# Fitting a helical minibinder to dihydroneopterin aldolase

How can a protein grip a surface where greasy side chains lie among charged ones? This site on dihydroneopterin aldolase from Nocardioides mixes aromatic and aliphatic groups with acidic residues, across strands, loops and a helix. Covering the former sheds water favorably, while burying the latter without a partner is costly.

Target sequence: MSDELTIAGIEAFGHHGVFDFERREGQVFIIDLTLGLDTAPAAASDDLRDTVDYGSLVAKVKTAVETDPVDLIERLADRLANVALGDDRVEWARVTVHKPDAPIDATFRDVALTITRNKRTDS

Starting binder, 68 residues: GRGMREEDLAELARILEEALRRRLTSEEVYIVLYEFQQANNIDPIAFAPYRRAFMREYRRRLEELERQ

Predicted complex (target, then binder):
């Protein structure tokens, strides 16, 4: 049973999308992360070395959105989950990618994709 | 982040006229709008309808200038 750390509303400007104008012009993306971890060691020690460095993680997420454009938000979300899973303490990651300026000819508030990835994928 | 306020609309109007004067590219305008939204702590999802409307008007106004 994992404790959860949530970092919500990470804003980054990126050029992901299938259309040439998206690649050229860019748009804002908003990222929510929830990390599954065990907080007991950090609670006992009160030591930063026993928990996830979420400041560093946010910086890595921001950079990953800002660079190396991809076509699909599914691929972006997967990339960001792998960034989060790079910390040994993280047992699983849930990532939401918001793309509120998605080029859809309709009235809407948001487009968002949520995925979950577990560290144990051995086969 | 917060919702939009009346003074934000006034500032967007000034941004539009400045962007037109400078003949900014659509990317440059999106970046200006992103920076405006962040500087004012505006919820980026709440801002999206205004950002989309701004870009429609900006493109329309640029096209108009090219006909002059």
């Amino acid at each position: 049973m994992s404790d959860e750390l949530t970092i919500a509303g990470i804003e980054a400007f990126g050029h992901h999308g299938v259309f040439d104008f998206e690649r050229r012009e860019g748009q804002v993306f908003i990222i929510d992360l929830t990390l599954g971890l065990d907080t007991a060691p950090a609670a006992a020690s009160d030591d930063l070395r026993d928990t996830v460095d979420y400041g560093s993680l946010v910086a890595k997420v921001k950079t990953a959105v800002e660079t190396d454009p991809v076509d699909l938000i599914e691929r972006l979300a997967d990339r960001l989950a792998n960034v989060a899973l790079g910390d040994d303490r993280v047992e699983w990651a849930r990532v939401t990618v918001h793309k509120p300026d998605a080029p859809i000819d309709a009235t809407f508030r948001d487009v968002a994709l949520t995925i979950t990835r577990n560290k144990r994928t051995d086969s | 982040g917060r919702g939009m306020r009346e003074e934000d609309l006034a500032e967007l109007a000034r941004i539009l006229e400045e962007a037109l004067r400078r003949r900014l590219t659509s990317e440059e305008v999106y970046i200006v709008l992103y920076e405006f939204q962040q500087a004012n702590n505006i919820d980026p999802i709440a801002f999206a309808p205004y950002r989309r409307a701004f870009m429609r008007e900006y493109r329309r106004r640029l096209e108009e200038l090219e006909r002059q």

Every structure and outcome here is computed, with a model's rating of the interface standing in for measurement. Each trial mutates the current lead, initially the starting binder, and is compared with it.

## Trial 1: E27A

Q: Binder Glu27, in helix 2, hydrogen-bonds to target His15 and rests against target Glu25. What does alanine do here?

A: Predicted affinity is far lower, and the model cannot place the binder with confidence. Alanine's methyl group cannot hydrogen-bond, which suggests that the link to His15 matters.

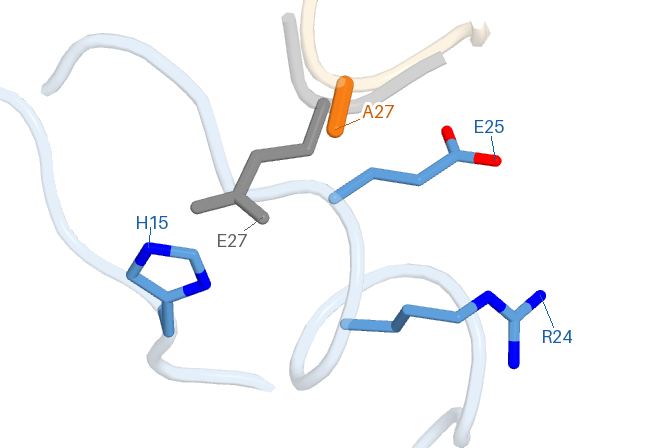
E27A near target His15, Arg24 and Glu25, with the old side chain gray, the new one orange and target residues blue. The close-ups each come from a single predicted structure, whose polar contacts are dashed; some don't hold up in repeat predictions, and the text doesn't count them.

## Trial 2: I45T+R59F

Q: In binder helix 3, Ile45 lies against target His98, Pro100, Arg109 and Asp110, while Arg59 forms a salt bridge with target Glu25. How do threonine and phenylalanine fare?

A: The modelled interface deteriorates sharply, leaving no reliable pose. Threonine offers less nonpolar surface and phenylalanine has no charge, so either could be responsible.

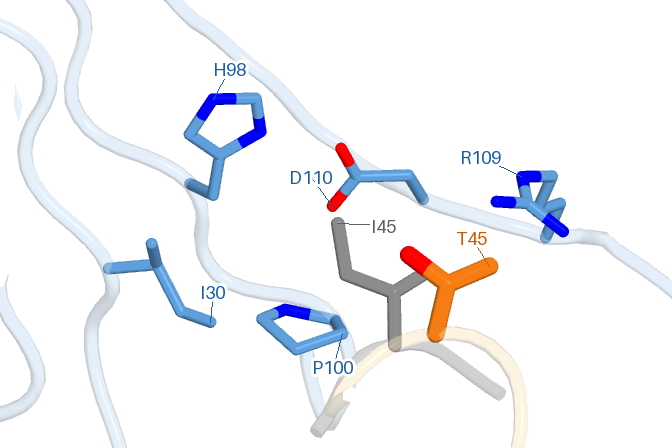
I45T, overlaid on the earlier pose, with target Ile30, His98, Pro100, Arg109 and Asp110.

## Trial 3: R51M+R52L

Q: Both helix 3 arginines form salt bridges with target Asp101, and Arg52 also hydrogen-bonds to the target backbone at Pro100 and Phe108. What if both become nonpolar?

A: The binder is far less likely to bind, by the model, and its placement is uncertain. Together the mutations probably leave Asp101 without a charged partner.

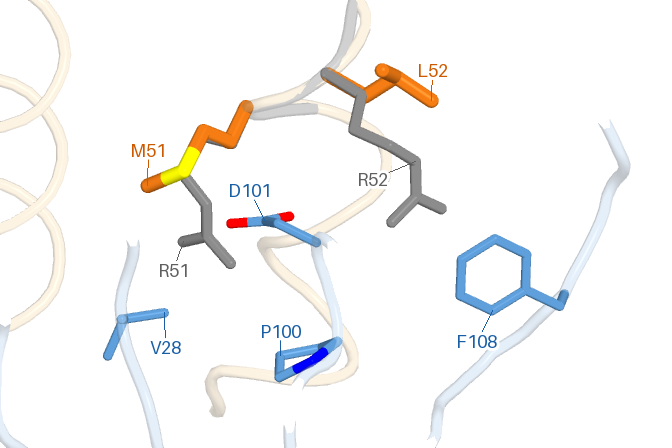
R51M+R52L, overlaid on the earlier pose, with target Val28, Pro100, Asp101 and Phe108.

## Trial 4: I45L+R52H

Q: Binder Ile45 touches the target's His98 patch, and Arg52 reaches target Asp101 and nearby backbone. Can leucine and histidine stand in?

A: Computed binding goes down steeply, with no dependable pose. Leucine branches differently and histidine is shorter and mostly neutral, but their effects cannot be separated.

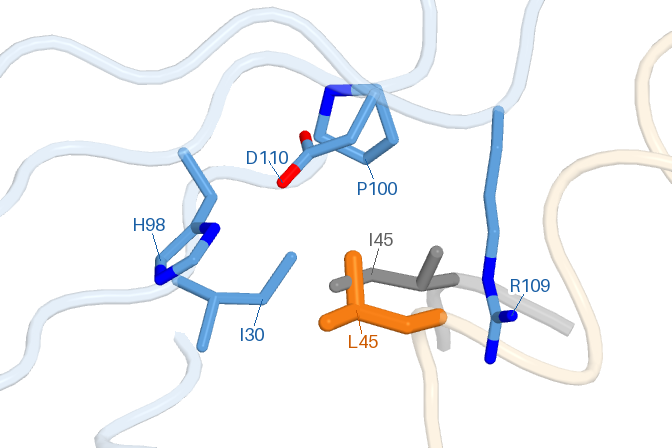
I45L with target Ile30, His98, Pro100, Arg109 and Asp110.

## Trial 5: Y34F

Q: Binder Tyr34, in helix 2, hydrogen-bonds to the backbone of target Glu11 and leans on target Phe13 and Val28. What happens without its hydroxyl?

A: The modelled interface improves, and this becomes the current lead. Phe34 keeps Phe13 and Val28 and also packs against target Glu11 and Ala12. A plain ring may fit these strands more closely, without the cost of stripping water from a hydroxyl.

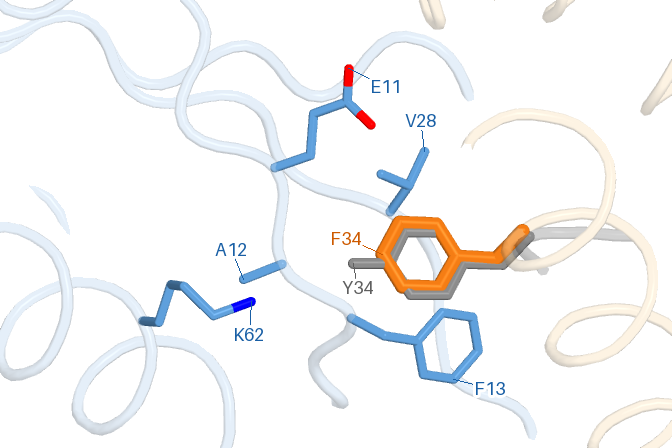
Y34F with target Glu11, Ala12, Phe13, Val28 and Lys62.

## Trial 6: S26G+R51Q

Q: Binder Ser26, in helix 2, touches target Glu25, and Arg51 pairs with target Asp101. What do glycine and glutamine bring?

A: The variant is far inferior by the score and has no trustworthy pose. Glycine may loosen the helix, and neutral glutamine cannot form a salt bridge. Either could contribute.

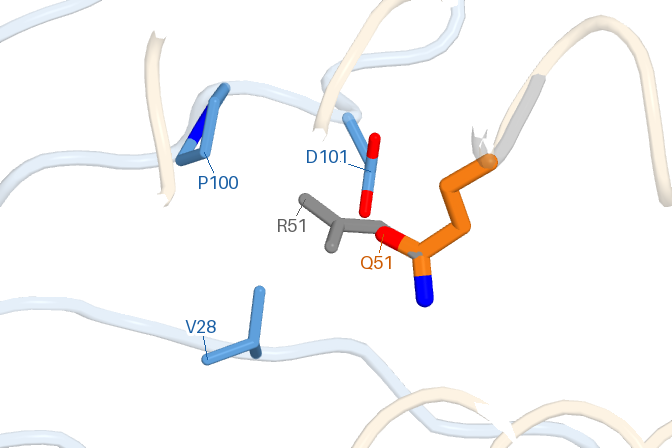
R51Q, overlaid on the earlier pose, with target Val28, Pro100 and Asp101.

## Trial 7: F34I+R52G

Q: Binder Phe34 covers target Glu11, Ala12, Phe13 and Val28, while Arg52 engages the target's Asp101 loop. What follows when both shrink?

A: Predicted affinity is much lower, and no convincing complex emerges. Isoleucine lacks the broad ring, while glycine removes a side chain and favors helices poorly. Neither mutation is isolated.

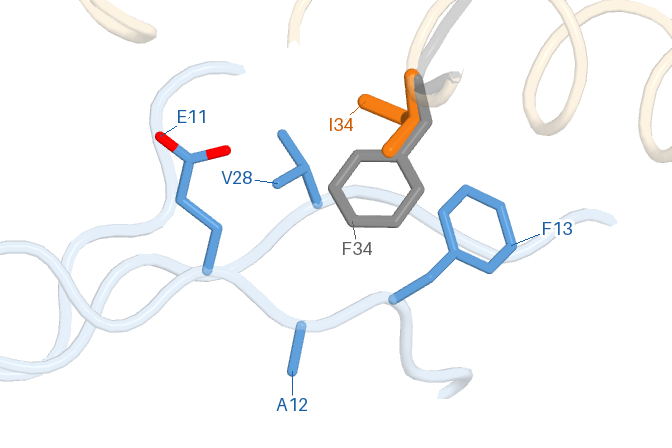
F34I, overlaid on the earlier pose, with target Glu11, Ala12, Phe13 and Val28.

## Trial 8: I31L+F34Y

Q: Binder Ile31, in helix 2, shares target Phe13 with Phe34. What if it becomes leucine and the hydroxyl returns at 34?

A: Computed binding goes down. Leu31 still meets Phe13, but Tyr34 touches only Phe13 and Val28, giving up Glu11 and Ala12. That agrees with trial 5, although leucine may also play a part.

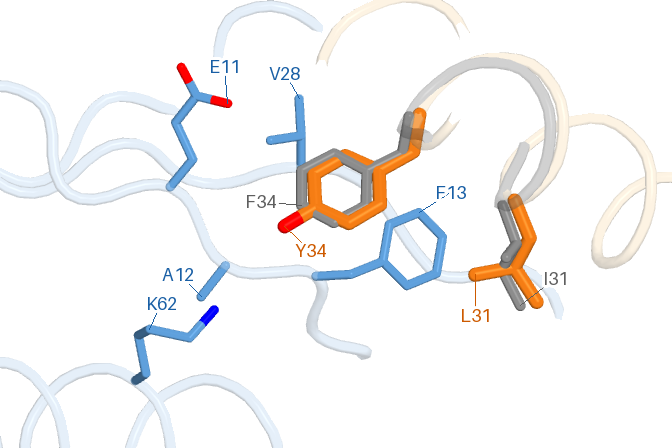
I31L+F34Y with target Glu11, Ala12, Phe13, Val28 and Lys62.

## Trial 9: P44N

Q: Binder Pro44, early in helix 3, sits against target Glu11 and Ile30. How does asparagine compare?

A: By the model, binding is much less likely, and the pose is unresolved. Proline probably supplies both a rigid backbone and a nonpolar face for Ile30, which asparagine lacks.

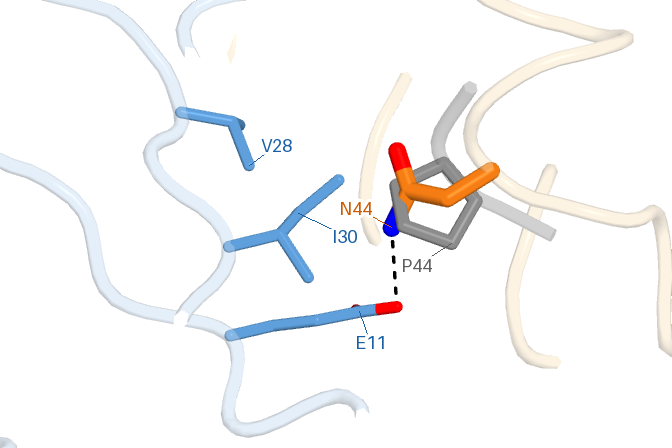
P44N with target Glu11, Val28 and Ile30.

## Trial 10: I31V+A46M

Q: Binder Ile31 touches target Phe13, whereas Ala46, in helix 3, has no lasting target contact. What comes of shortening one and lengthening the other?

A: This pair is inferior by the score. Val31 still reaches Phe13, and Met46 only grazes target Arg109. Valine may cover the ring less fully, but the contacts do not settle the cause.

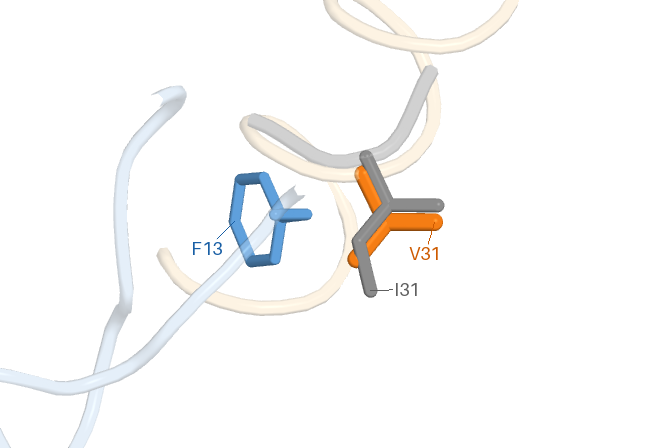
I31V beside target Phe13.

## Trial 11: I42Q

Q: Binder Ile42 lies in the loop before helix 3, without stable target contact. Does glutamine make a difference?

A: Predicted affinity is lower. Gln42 just brushes target Glu11, which explains little. Isoleucine may help support the binder's own fold.

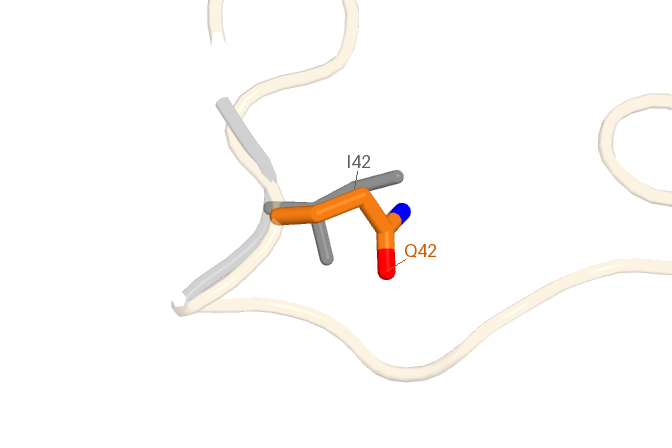
I42Q, with no target residue close enough to draw.

## Trial 12: I45F

Q: Binder Ile45 nestles against target His98, Pro100, Arg109 and Asp110. How does an aromatic ring do there?

A: The modelled interface deteriorates. Phe45 gains target Ile30 but loses Arg109. Binder Ala48 also leaves Pro100, while Arg52 adds packing against target Asp101. The bulkier ring seems to shift how helix 3 sits.

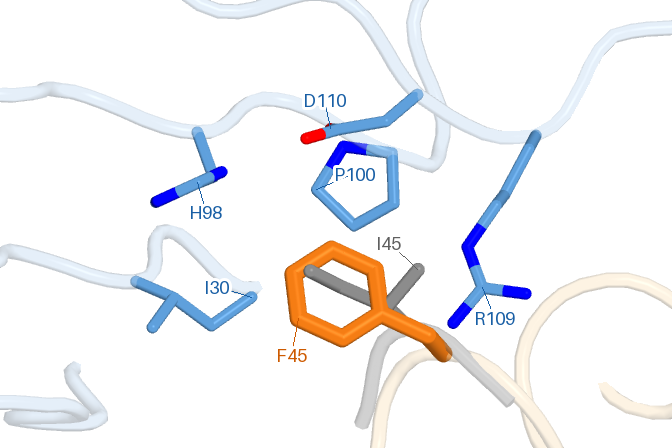
I45F with target Ile30, His98, Pro100, Arg109 and Asp110.

## Trial 13: R51G

Q: Binder Arg51 lies along target Asp101 and pairs with its charge. What does glycine alone do?

A: Computed binding goes down heavily, and the model finds no secure placement. Every Arg51 replacement so far fares similarly, pointing to the salt bridge, though glycine may also weaken the helix.

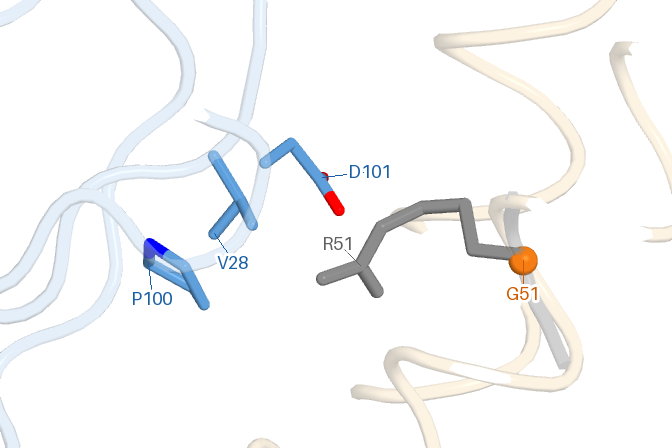
R51G, overlaid on the earlier pose, with target Val28, Pro100 and Asp101.

## Trial 14: Y30R+Y58L

Q: Binder Tyr30, in helix 2, rests on target Phe13 and Glu25, while Tyr58, in helix 3, makes no consistent target contact. What about arginine and leucine?

A: The variant is far superior by the score and becomes the current lead, keeping Y34F. Arg30 preserves the packing and adds a salt bridge to Glu25, while Leu58 remains off the interface. Binder Arg52 loses its bridge to target Asp101 and its hydrogen bond to target Phe108. Arginine's nonpolar stem and charged tip plausibly suit a ring beside an acid, but Y58L may share the credit.

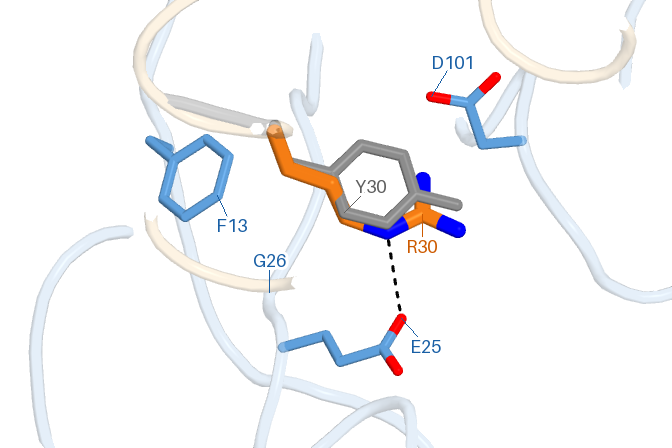
Y30R with target Phe13, Glu25, Gly26 and Asp101.

## Trial 15: A13G

Q: Binder Ala13, in helix 1, has no persistent contact with the target. What happens without its methyl group?

A: Predicted affinity is essentially unchanged, so the current lead stays. Gly13 makes no steady contact either, which probably explains the indifference.

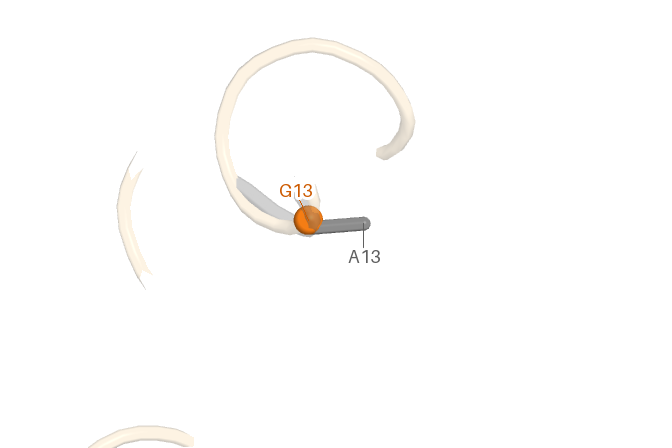
A13G, with no target residue near enough to show.

## Trial 16: Q37K+I45L

Q: Binder Gln37, in helix 2, hydrogen-bonds to target Glu11, and Ile45 occupies the target's His98 patch. How do lysine and leucine perform?

A: The modelled interface deteriorates greatly. Lys37 forms a salt bridge with Glu11, but Leu45 touches only target Ile30 and Asp110. Binder Phe34 loses target Ala12 and Phe13, and binder Gln38 loses its hydrogen bond to Glu11. New links from binder Arg30 to target Asp101 and binder Arg52 to the target's Phe108 backbone apparently cannot offset the lost packing. Either mutation could drive the rearrangement.

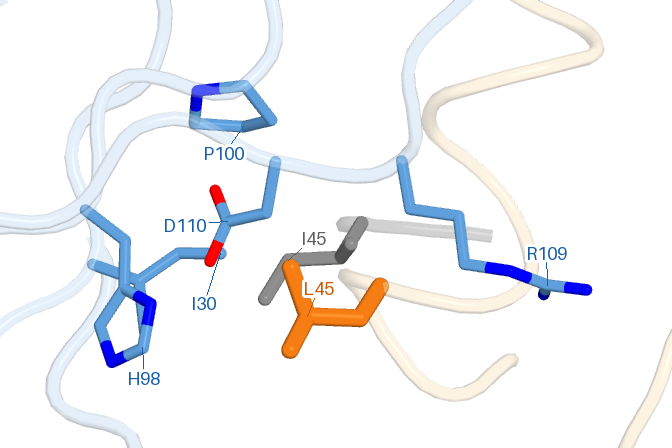
I45L with target Ile30, His98, Pro100, Arg109 and Asp110.

## The final design: Y30R+Y34F+Y58L

The best design comes from trial 14. It has a confidently modelled interface and far higher predicted affinity than the starting binder.

Final sequence: GRGMREEDLAELARILEEALRRRLTSEEVRIVLFEFQQANNIDPIAFAPYRRAFMRELRRRLEELERQ

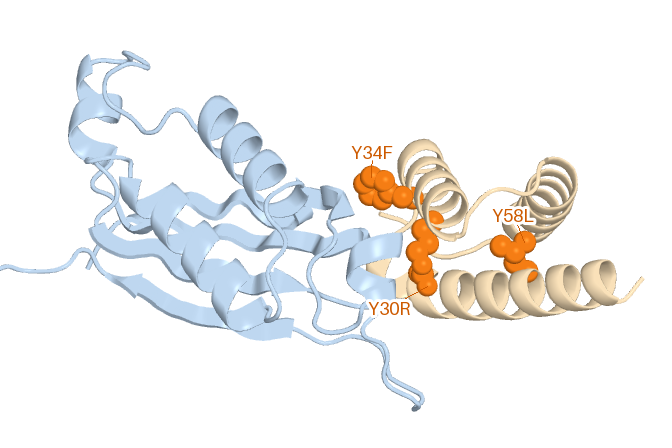
The final complex, target pale blue and binder pale orange, with mutated side chains as orange spheres.

## What this target wants

On binder helix 2, the predictions favor phenylalanine at 34 and isoleucine at 31 over target Phe13, with Glu27 hydrogen-bonding to target His15. The best design also pairs Arg30 and Arg59 with target Glu25, and Gln37 and Gln38 with target Glu11, though these choices are not individually tested.

On helix 3, they favor rigid Pro44 against target Ile30, branched Ile45 against target His98 and Pro100, and positive Arg51 beside target Asp101. Arg52 is less certain, since it is never mutated alone and its contacts fade in the best design.

The predictions argue against a hydroxyl at 34, an aromatic ring at 45, glutamine at 42, and losing the charged side chains at 27 or 51. Extra salt bridges look useful only when the surrounding packing survives.